The target is a non-specific lipid-transfer protein from flowering plants (Mesangiospermae).

Target sequence: MARSAALFAILFAFAWSAAPYAEGAITCGAVDSKIGPCVSYVMGKGPLPAGCCSGIRSLNSMAKSTPDRQQACNCLKSAAAKLPGLKVPLAAGLPGKCGVSLPYSISTSINCATVH

Starting binder: SDEEIEEEVERFMLEIEDIMVAGFRRQALRSNAEDARGFALFSIHVFEVPLGDEIEEATDDPALRRRLRRRARRVVRRFRRRLARIIDEVARR

Computed backbone of the complex, before any changes:
Amino acid sequence: MARSAALFAILFAFAWSAAPYAEGAITCGAVDSKIGPCVSYVMGKGPLPAGCCSGIRSLNSMAKSTPDRQQACNCLKSAAAKLPGLKVPLAAGLPGKCGVSLPYSISTSINCATVH
Amino acid sequence: SDEEIEEEVERFMLEIEDIMVAGFRRQALRSNAEDARGFALFSIHVFEVPLGDEIEEATDDPALRRRLRRRARRVVRRFRRRLARIIDEVARR
Repeated sequence: MARSAALFAILFAFAWSAAPYAEGAITCGAVDSKIGPCVSYVMGKGPLPAGCCSGIRSLNSMAKSTPDRQQACNCLKSAAAKLPGLKVPLAAGLPGKCGVSLPYSISTSINCATVH
Repeated sequence: SDEEIEEEVERFMLEIEDIMVAGFRRQALRSNAEDARGFALFSIHVFEVPLGDEIEEATDDPALRRRLRRRARRVVRRFRRRLARIIDEVARR
């Protein structure tokens, strides 16, 4: 039951998340669907799946304007908040490993107003 | 015994499923069906993490791990169906 504090932290964060979905041209549902395959990798629990890089490329191509990129950033922050065992270096390195230029990261600390 | 391990691991999986369904429902009811569908896909990936961790912790036996992974796939299919029913509820609002 309490065999792993990391497991409970994931479950509590997921179960108790009250953050409302952000409104905008890019929806957080679309972002969530694209980055879902990345979850096991950024948690340090598996290899980087091809579906993760495909999702990141798709997300990058969807976000064409500064407001779109800022909204995607907010959605990524919300998703990262649901992953308290997230390995920040793995998440931060994803765009490079997938050959995609950054304006997005999976981090709880990024200031999305600075994303261009 | 192997049977005791399988029973304990399955009980864990079902407990986690119930917790995650409740969390999904709370967030999905505050959104629309399209966003809830995307969140469901993300949630399935999240759900698989504790299931995999529990299997690895419960036993080192590769054959038992394979059986437990098969059981986990059935649990994930049920989780998927429960999320779909919630999404249908959201769509009717």

All structures and outcomes described here are predictions from models, and none has been checked by experiment.

Problem. What does Q27S+F39V+H45F do to the starting design? Binder Gln27 only grazes the target, Phe39 rests against target Phe14 and Lys82, and binder His45 lies on target Gly36, Pro37 and Val39, hydrogen-bonding to the Gly36 backbone.

Solution. The design is a poorer predicted binder. Phe45 covers the same patch but cannot form the hydrogen bond, while Val39 and Ser27 of the binder hardly reach the target. Losing the bond or the ring at binder position 39 could each contribute.

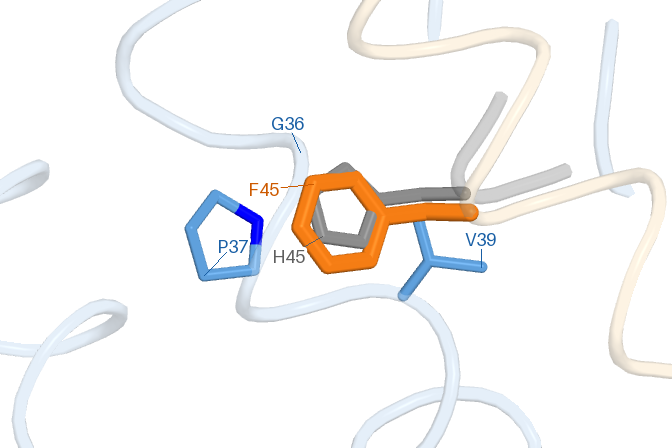
H45F beside target Gly36, Pro37 and Val39, with the old side chain gray, the new one orange and the target's residues blue. Throughout, dashed lines are the polar contacts of just the one model drawn; the discussion ignores those that don't recur across predictions.

Problem. How does G38M+E54I+E57D fare? Binder Gly38 skims target Gly29, Asp32 and Ser33. Binder Glu54 and Glu57 both touch target Arg3, Glu54 through a salt bridge.

Solution. This is a far poorer predicted binder, with no reliable placement on the target. Methionine may crowd a spot where glycine fits, and isoleucine cannot pair with arginine, but the effects cannot be separated.

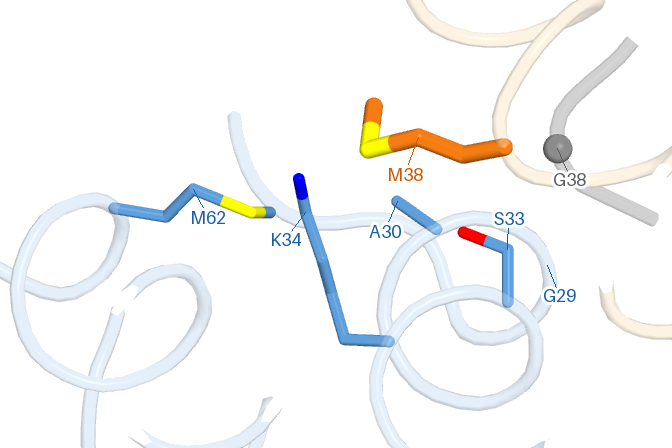
G38M with target Gly29, Ala30, Ser33, Lys34 and Met62.

Problem. What follows from M13F+S43A? Binder Met13 has no lasting contact with the target, and binder Ser43 sits against target Phe14.

Solution. The pair gives a better predicted binder and becomes the parent. The binder shifts: Ala43 meets target Trp16, and its first helix picks up target Ala5, Ala6 and Ala9, while contacts with Phe14 are lost. Phe13 makes no steady contact. Alanine favors helices and suits a nonpolar neighbor, which may help, though neither substitution is tried alone.

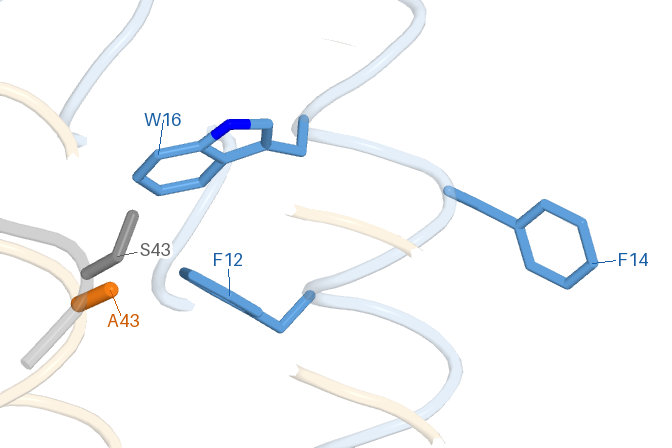
S43A with target Phe12, Phe14 and Trp16.

Problem. In this parent, binder Glu54 still lies against target Arg3 and forms a salt bridge with it. What does E54Y do?

Solution. It makes a far poorer predicted binder. Tyr54 touches target Met1 and Ala6 instead of Arg3. A neutral ring apparently cannot make up for the lost charge pair.

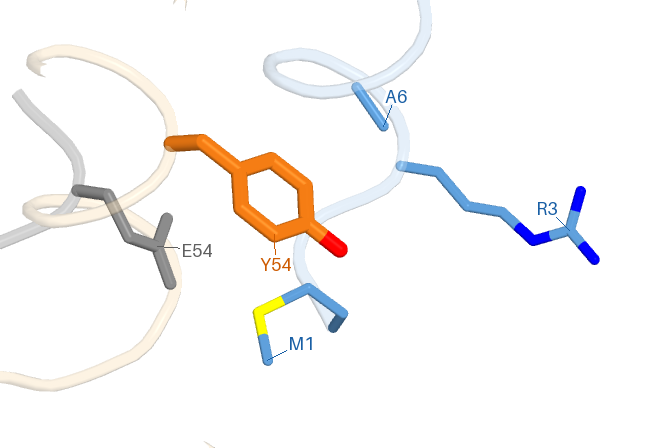
E54Y with target Met1, Arg3 and Ala6.

Problem. Binder Phe24 leans on target Trp16, and binder Glu54 pairs with target Arg3. How does F24L+E54P compare with the parent?

Solution. It is a poorer predicted binder. Leu24 keeps the Trp16 contact, but Pro54 touches target Ala5, and the salt bridges from binder positions 54 and 8 to Arg3 disappear. Lost charge pairing is again a plausible cause, though the contacts do not explain why the drop is smaller than with tyrosine.

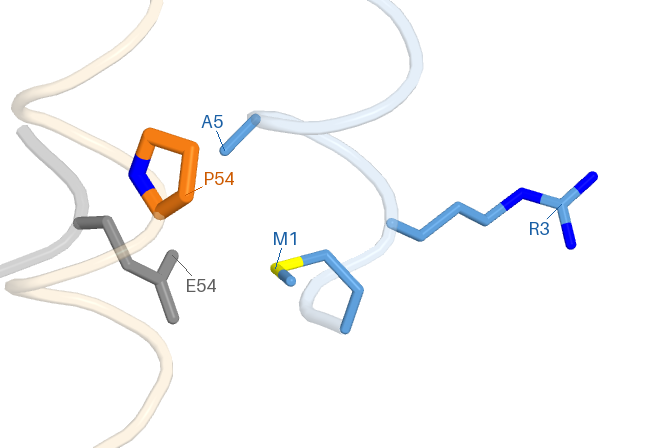
E54P with target Met1, Arg3 and Ala5.

Problem. What happens with I19Y+E54D, where binder Ile19 touches target Ala13 and binder Glu54 is the partner of target Arg3?

Solution. The result is a far poorer predicted binder that finds no convincing position. Aspartate keeps the charge but may be too short to reach Arg3. The bulk of Tyr19 could equally be responsible.

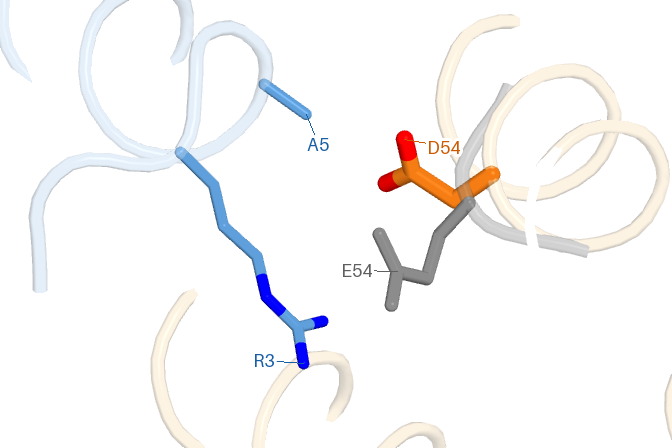
E54D, laid onto the parent's pose, with target Arg3 and Ala5.

Problem. Binder Phe39 now covers target Cys28, Gly29 and Asp32, binder His45 bonds to the target's Gly36 backbone, and binder Glu54 pairs with target Arg3. What comes of F39W+H45Y+E54D?

Solution. A far poorer predicted binder comes of it, and its placement is uncertain. Larger rings may not fit against the target's helical surface, and the acid is shortened too, so the cause stays open.

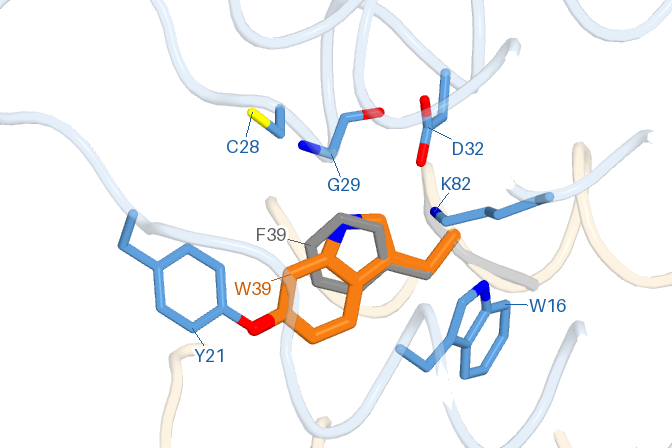
F39W with target Trp16, Tyr21, Cys28, Gly29, Asp32 and Lys82.

Problem. What is the effect of H45F+D53P+E54L? Binder His45 bonds to target Gly36, while binder Asp53 and Glu54 form salt bridges with target Lys45 and Arg3, respectively.

Solution. The design is a far poorer predicted binder, with no dependable bound arrangement. None of the new side chains can make those polar interactions, and proline, lacking a backbone NH, may also disturb the binder's second helix.

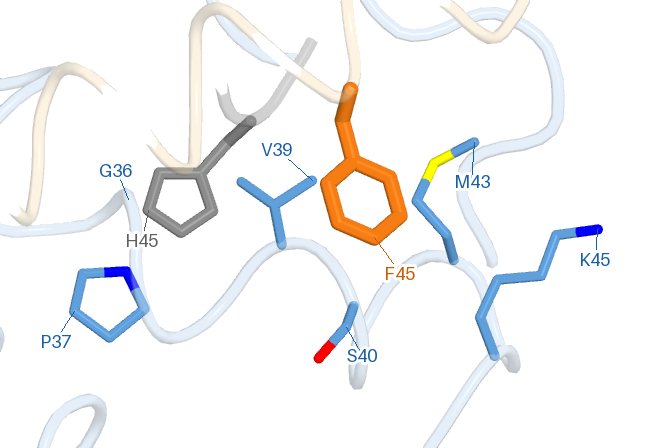
H45F with target Gly36, Pro37, Val39, Ser40, Met43 and Lys45.

Problem. How does E15Q+F39I+H45I compare? Binder Glu15 has no stable target contact, Phe39 lies over target Cys28, Gly29 and Asp32, and binder His45 over target Gly36, Pro37 and Val39.

Solution. Together they yield a far poorer predicted binder. Gln15 stays out of contact, Ile39 turns to target Trp16 and Tyr21, and Ile45 loses both Pro37 and the hydrogen bond to Gly36. Branched side chains may cover these glycine-containing patches less well than the original flat rings.

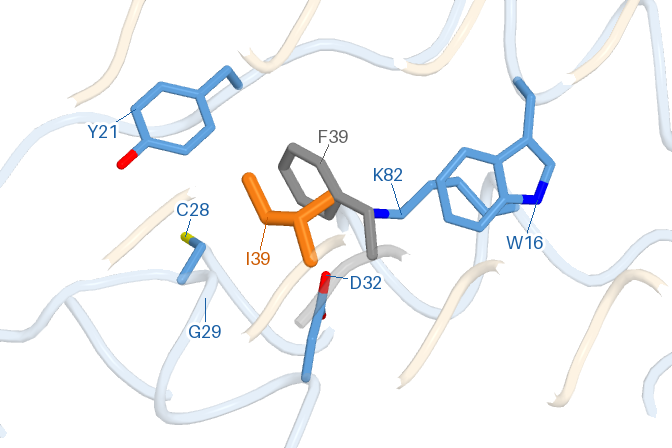
F39I with target Trp16, Tyr21, Cys28, Gly29, Asp32 and Lys82.

Problem. What does H45V do alone, given that binder His45 touches target Gly36, Pro37 and Val39 and bonds to the Gly36 backbone?

Solution. On its own it gives a poorer predicted binder. Val45 keeps target Gly36 and Val39 but loses Pro37 and the bond, and binder Asp35 no longer rests on target Gly29. Histidine probably suits this site because it offers both a flat ring and a hydrogen-bond donor.

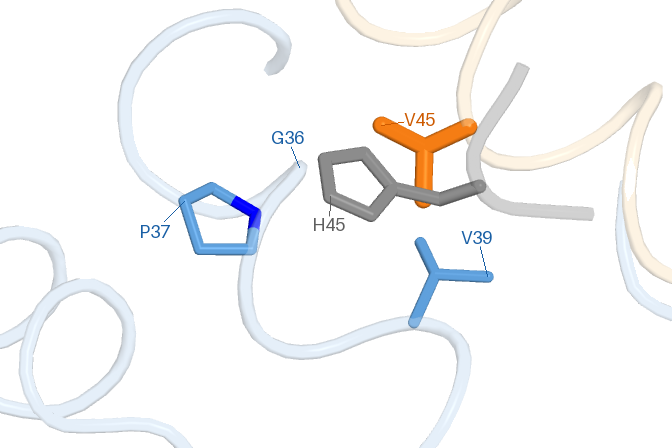
H45V with target Gly36, Pro37 and Val39.

Problem. Binder Phe42 sits among target Trp16, Asp32, Ile35, Gly36, Val39, Ala79, Lys82 and Leu83. What does F42W bring?

Solution. Tryptophan makes this a far poorer predicted binder, which cannot be placed with confidence. The largely nonpolar pocket seems to fit a phenyl ring closely, leaving little room for a larger indole.

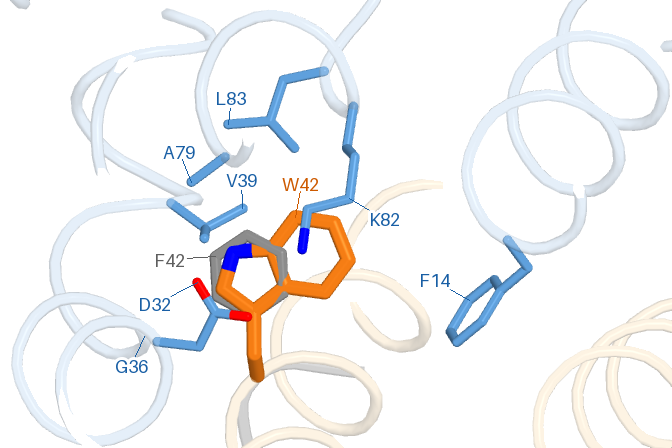
F42W with target Phe14, Asp32, Gly36, Val39, Ala79, Lys82 and Leu83.

Problem. What about D35L+F42H+E54L? Binder Asp35 hydrogen-bonds to target Thr27 and the Gly29 backbone, binder Phe42 fills the pocket, and binder Glu54 pairs with target Arg3.

Solution. The combination is a far poorer predicted binder and has no trustworthy pose. It puts nonpolar side chains at polar sites and a polar ring in a greasy pocket, and any of these mismatches could matter.

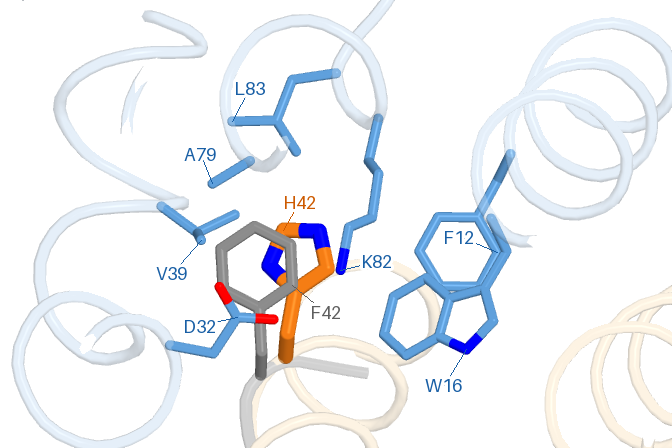
F42H, laid onto the parent's pose, with target Phe12, Trp16, Asp32, Val39, Ala79, Lys82 and Leu83.

Problem. Binder Pro50, in the second helix, only brushes target Phe8. How does P50L fare?

Solution. Leucine gives a better predicted binder, and this design is the new parent. Leu50 reaches target Pro84. As the pose shifts, binder Val49 gains target Ser40, and the first helix trades target Ala5, Ala6 and Ala9 for Leu7 and Leu11. The gain may come from the added nonpolar contact, a more regular helix without proline, or both.

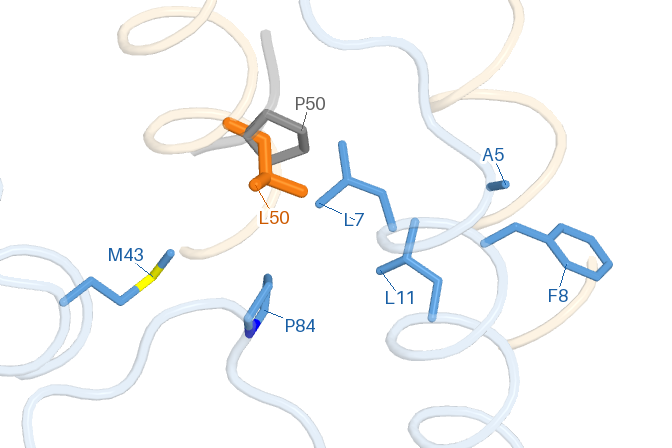
P50L with target Ala5, Leu7, Phe8, Leu11, Met43 and Pro84.

Problem. What does F12L+Q27E+D53N change? Binder Phe12 touches target Arg3 and Leu7, binder Gln27 lightly contacts target Ser17 and Lys82, and binder Asp53 has a salt bridge with target Lys45.

Solution. This design is a better predicted binder and takes over as the parent. Glu27 forms a salt bridge with Lys82, despite lying near the like-charged target Asp32, and binder Asp35 regains its bond to the target's Gly29 backbone. Leu12 keeps Arg3, and Asn53 touches Lys45 without a charge pair. The new salt bridge may help, but its share is not isolated.

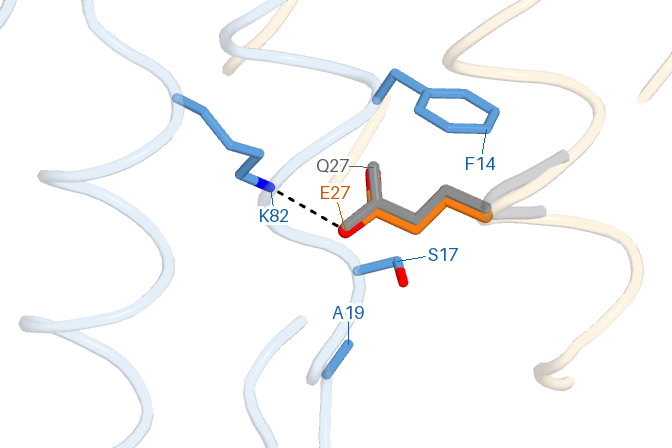
Q27E with target Phe14, Ser17, Ala19 and Lys82.

Problem. In the current parent, binder Glu8 makes no consistent contact with the target. What does E8L do?

Solution. The design is neither a better nor a poorer predicted binder to any clear degree, so the parent stays. The pose moves, but Leu8 also finds no steady partner, which probably explains the lack of effect.

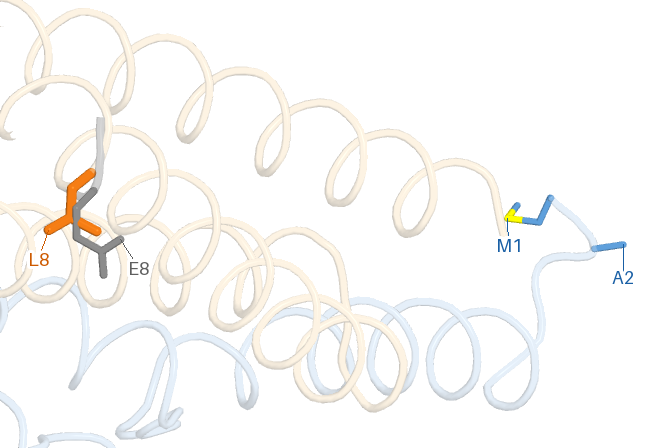
E8L with target Met1 and Ala2.

Problem. How does L12W+I19M+V49I turn out? Binder Leu12 touches target Arg3, binder Ile19 touches target Ile10, and binder Val49 rests on target Ser40, Met43 and Lys45.

Solution. It turns out a poorer predicted binder. Trp12 moves to target Leu7 and Met19 to target Leu11, while Ile49 keeps the same neighbors. Binder Asp35 loses its bond to Gly29, hinting that the altered side chains nudge the interface out of place.

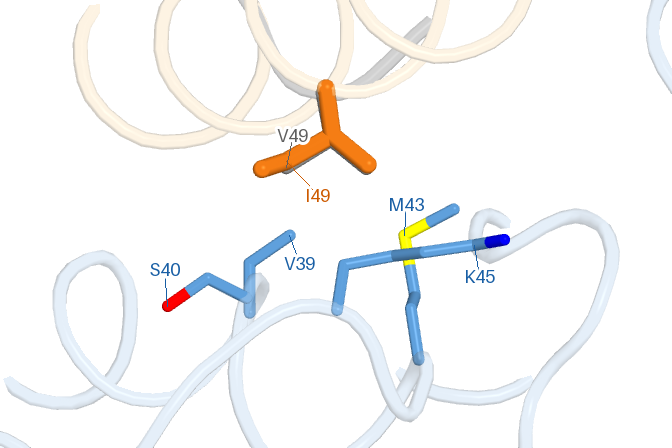
V49I with target Val39, Ser40, Met43 and Lys45.

The best design overall carries F12L+M13F+Q27E+S43A+P50L+D53N. It is a far better predicted binder than the start, and its interface is modelled with confidence.

Final binder: SDEEIEEEVERLFLEIEDIMVAGFRREALRSNAEDARGFALFAIHVFEVLLGNEIEEATDDPALRRRLRRRARRVVRRFRRRLARIIDEVARR

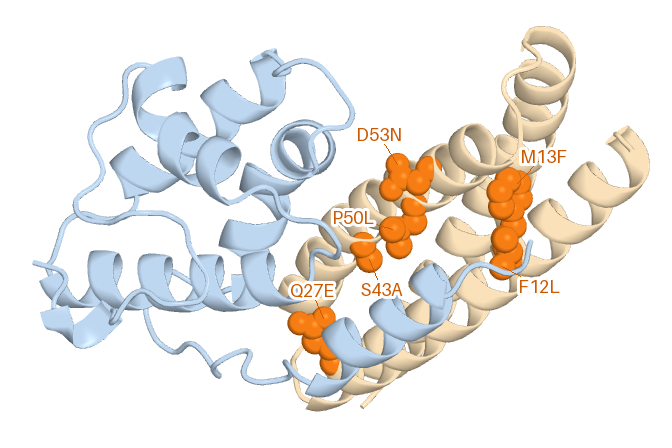
The whole final complex, with the target pale blue, the binder pale orange and the side chains that differ from the start as orange spheres.

The predictions favor an interface carried by the binder's second helix. At its center is Phe42, in the pocket formed by target Asp32, Ile35, Val39, Ala79, Lys82 and Leu83. Around it, they favor phenylalanine at binder position 39 over target Gly29, histidine at 45 over target Gly36 and Pro37, and aspartate at 35 to bond with target Thr27 and Gly29. Modest nonpolar side chains complete the surface: binder Val46 and Val49 against target Val39 and Met43, and binder Leu50, in place of proline, against target Pro84.

At the edges, the predictions favor glutamates facing the target's basic residues, with binder Glu27 at Lys82 and Glu57 at Arg3. Binder Glu54 pairs with Arg3 in earlier parents, and every design replacing it is a poorer predicted binder, although it is not among the final contacts. Position 53 of the binder can do without its charge, at least alongside F12L+Q27E.

The clearest things to avoid, since each lowers predicted binding on its own, are tryptophan at binder position 42, valine at 45 and tyrosine at 54. Bulk at 38 and replacements at 35 or 39 also look unfavorable, though that evidence comes only from combined substitutions.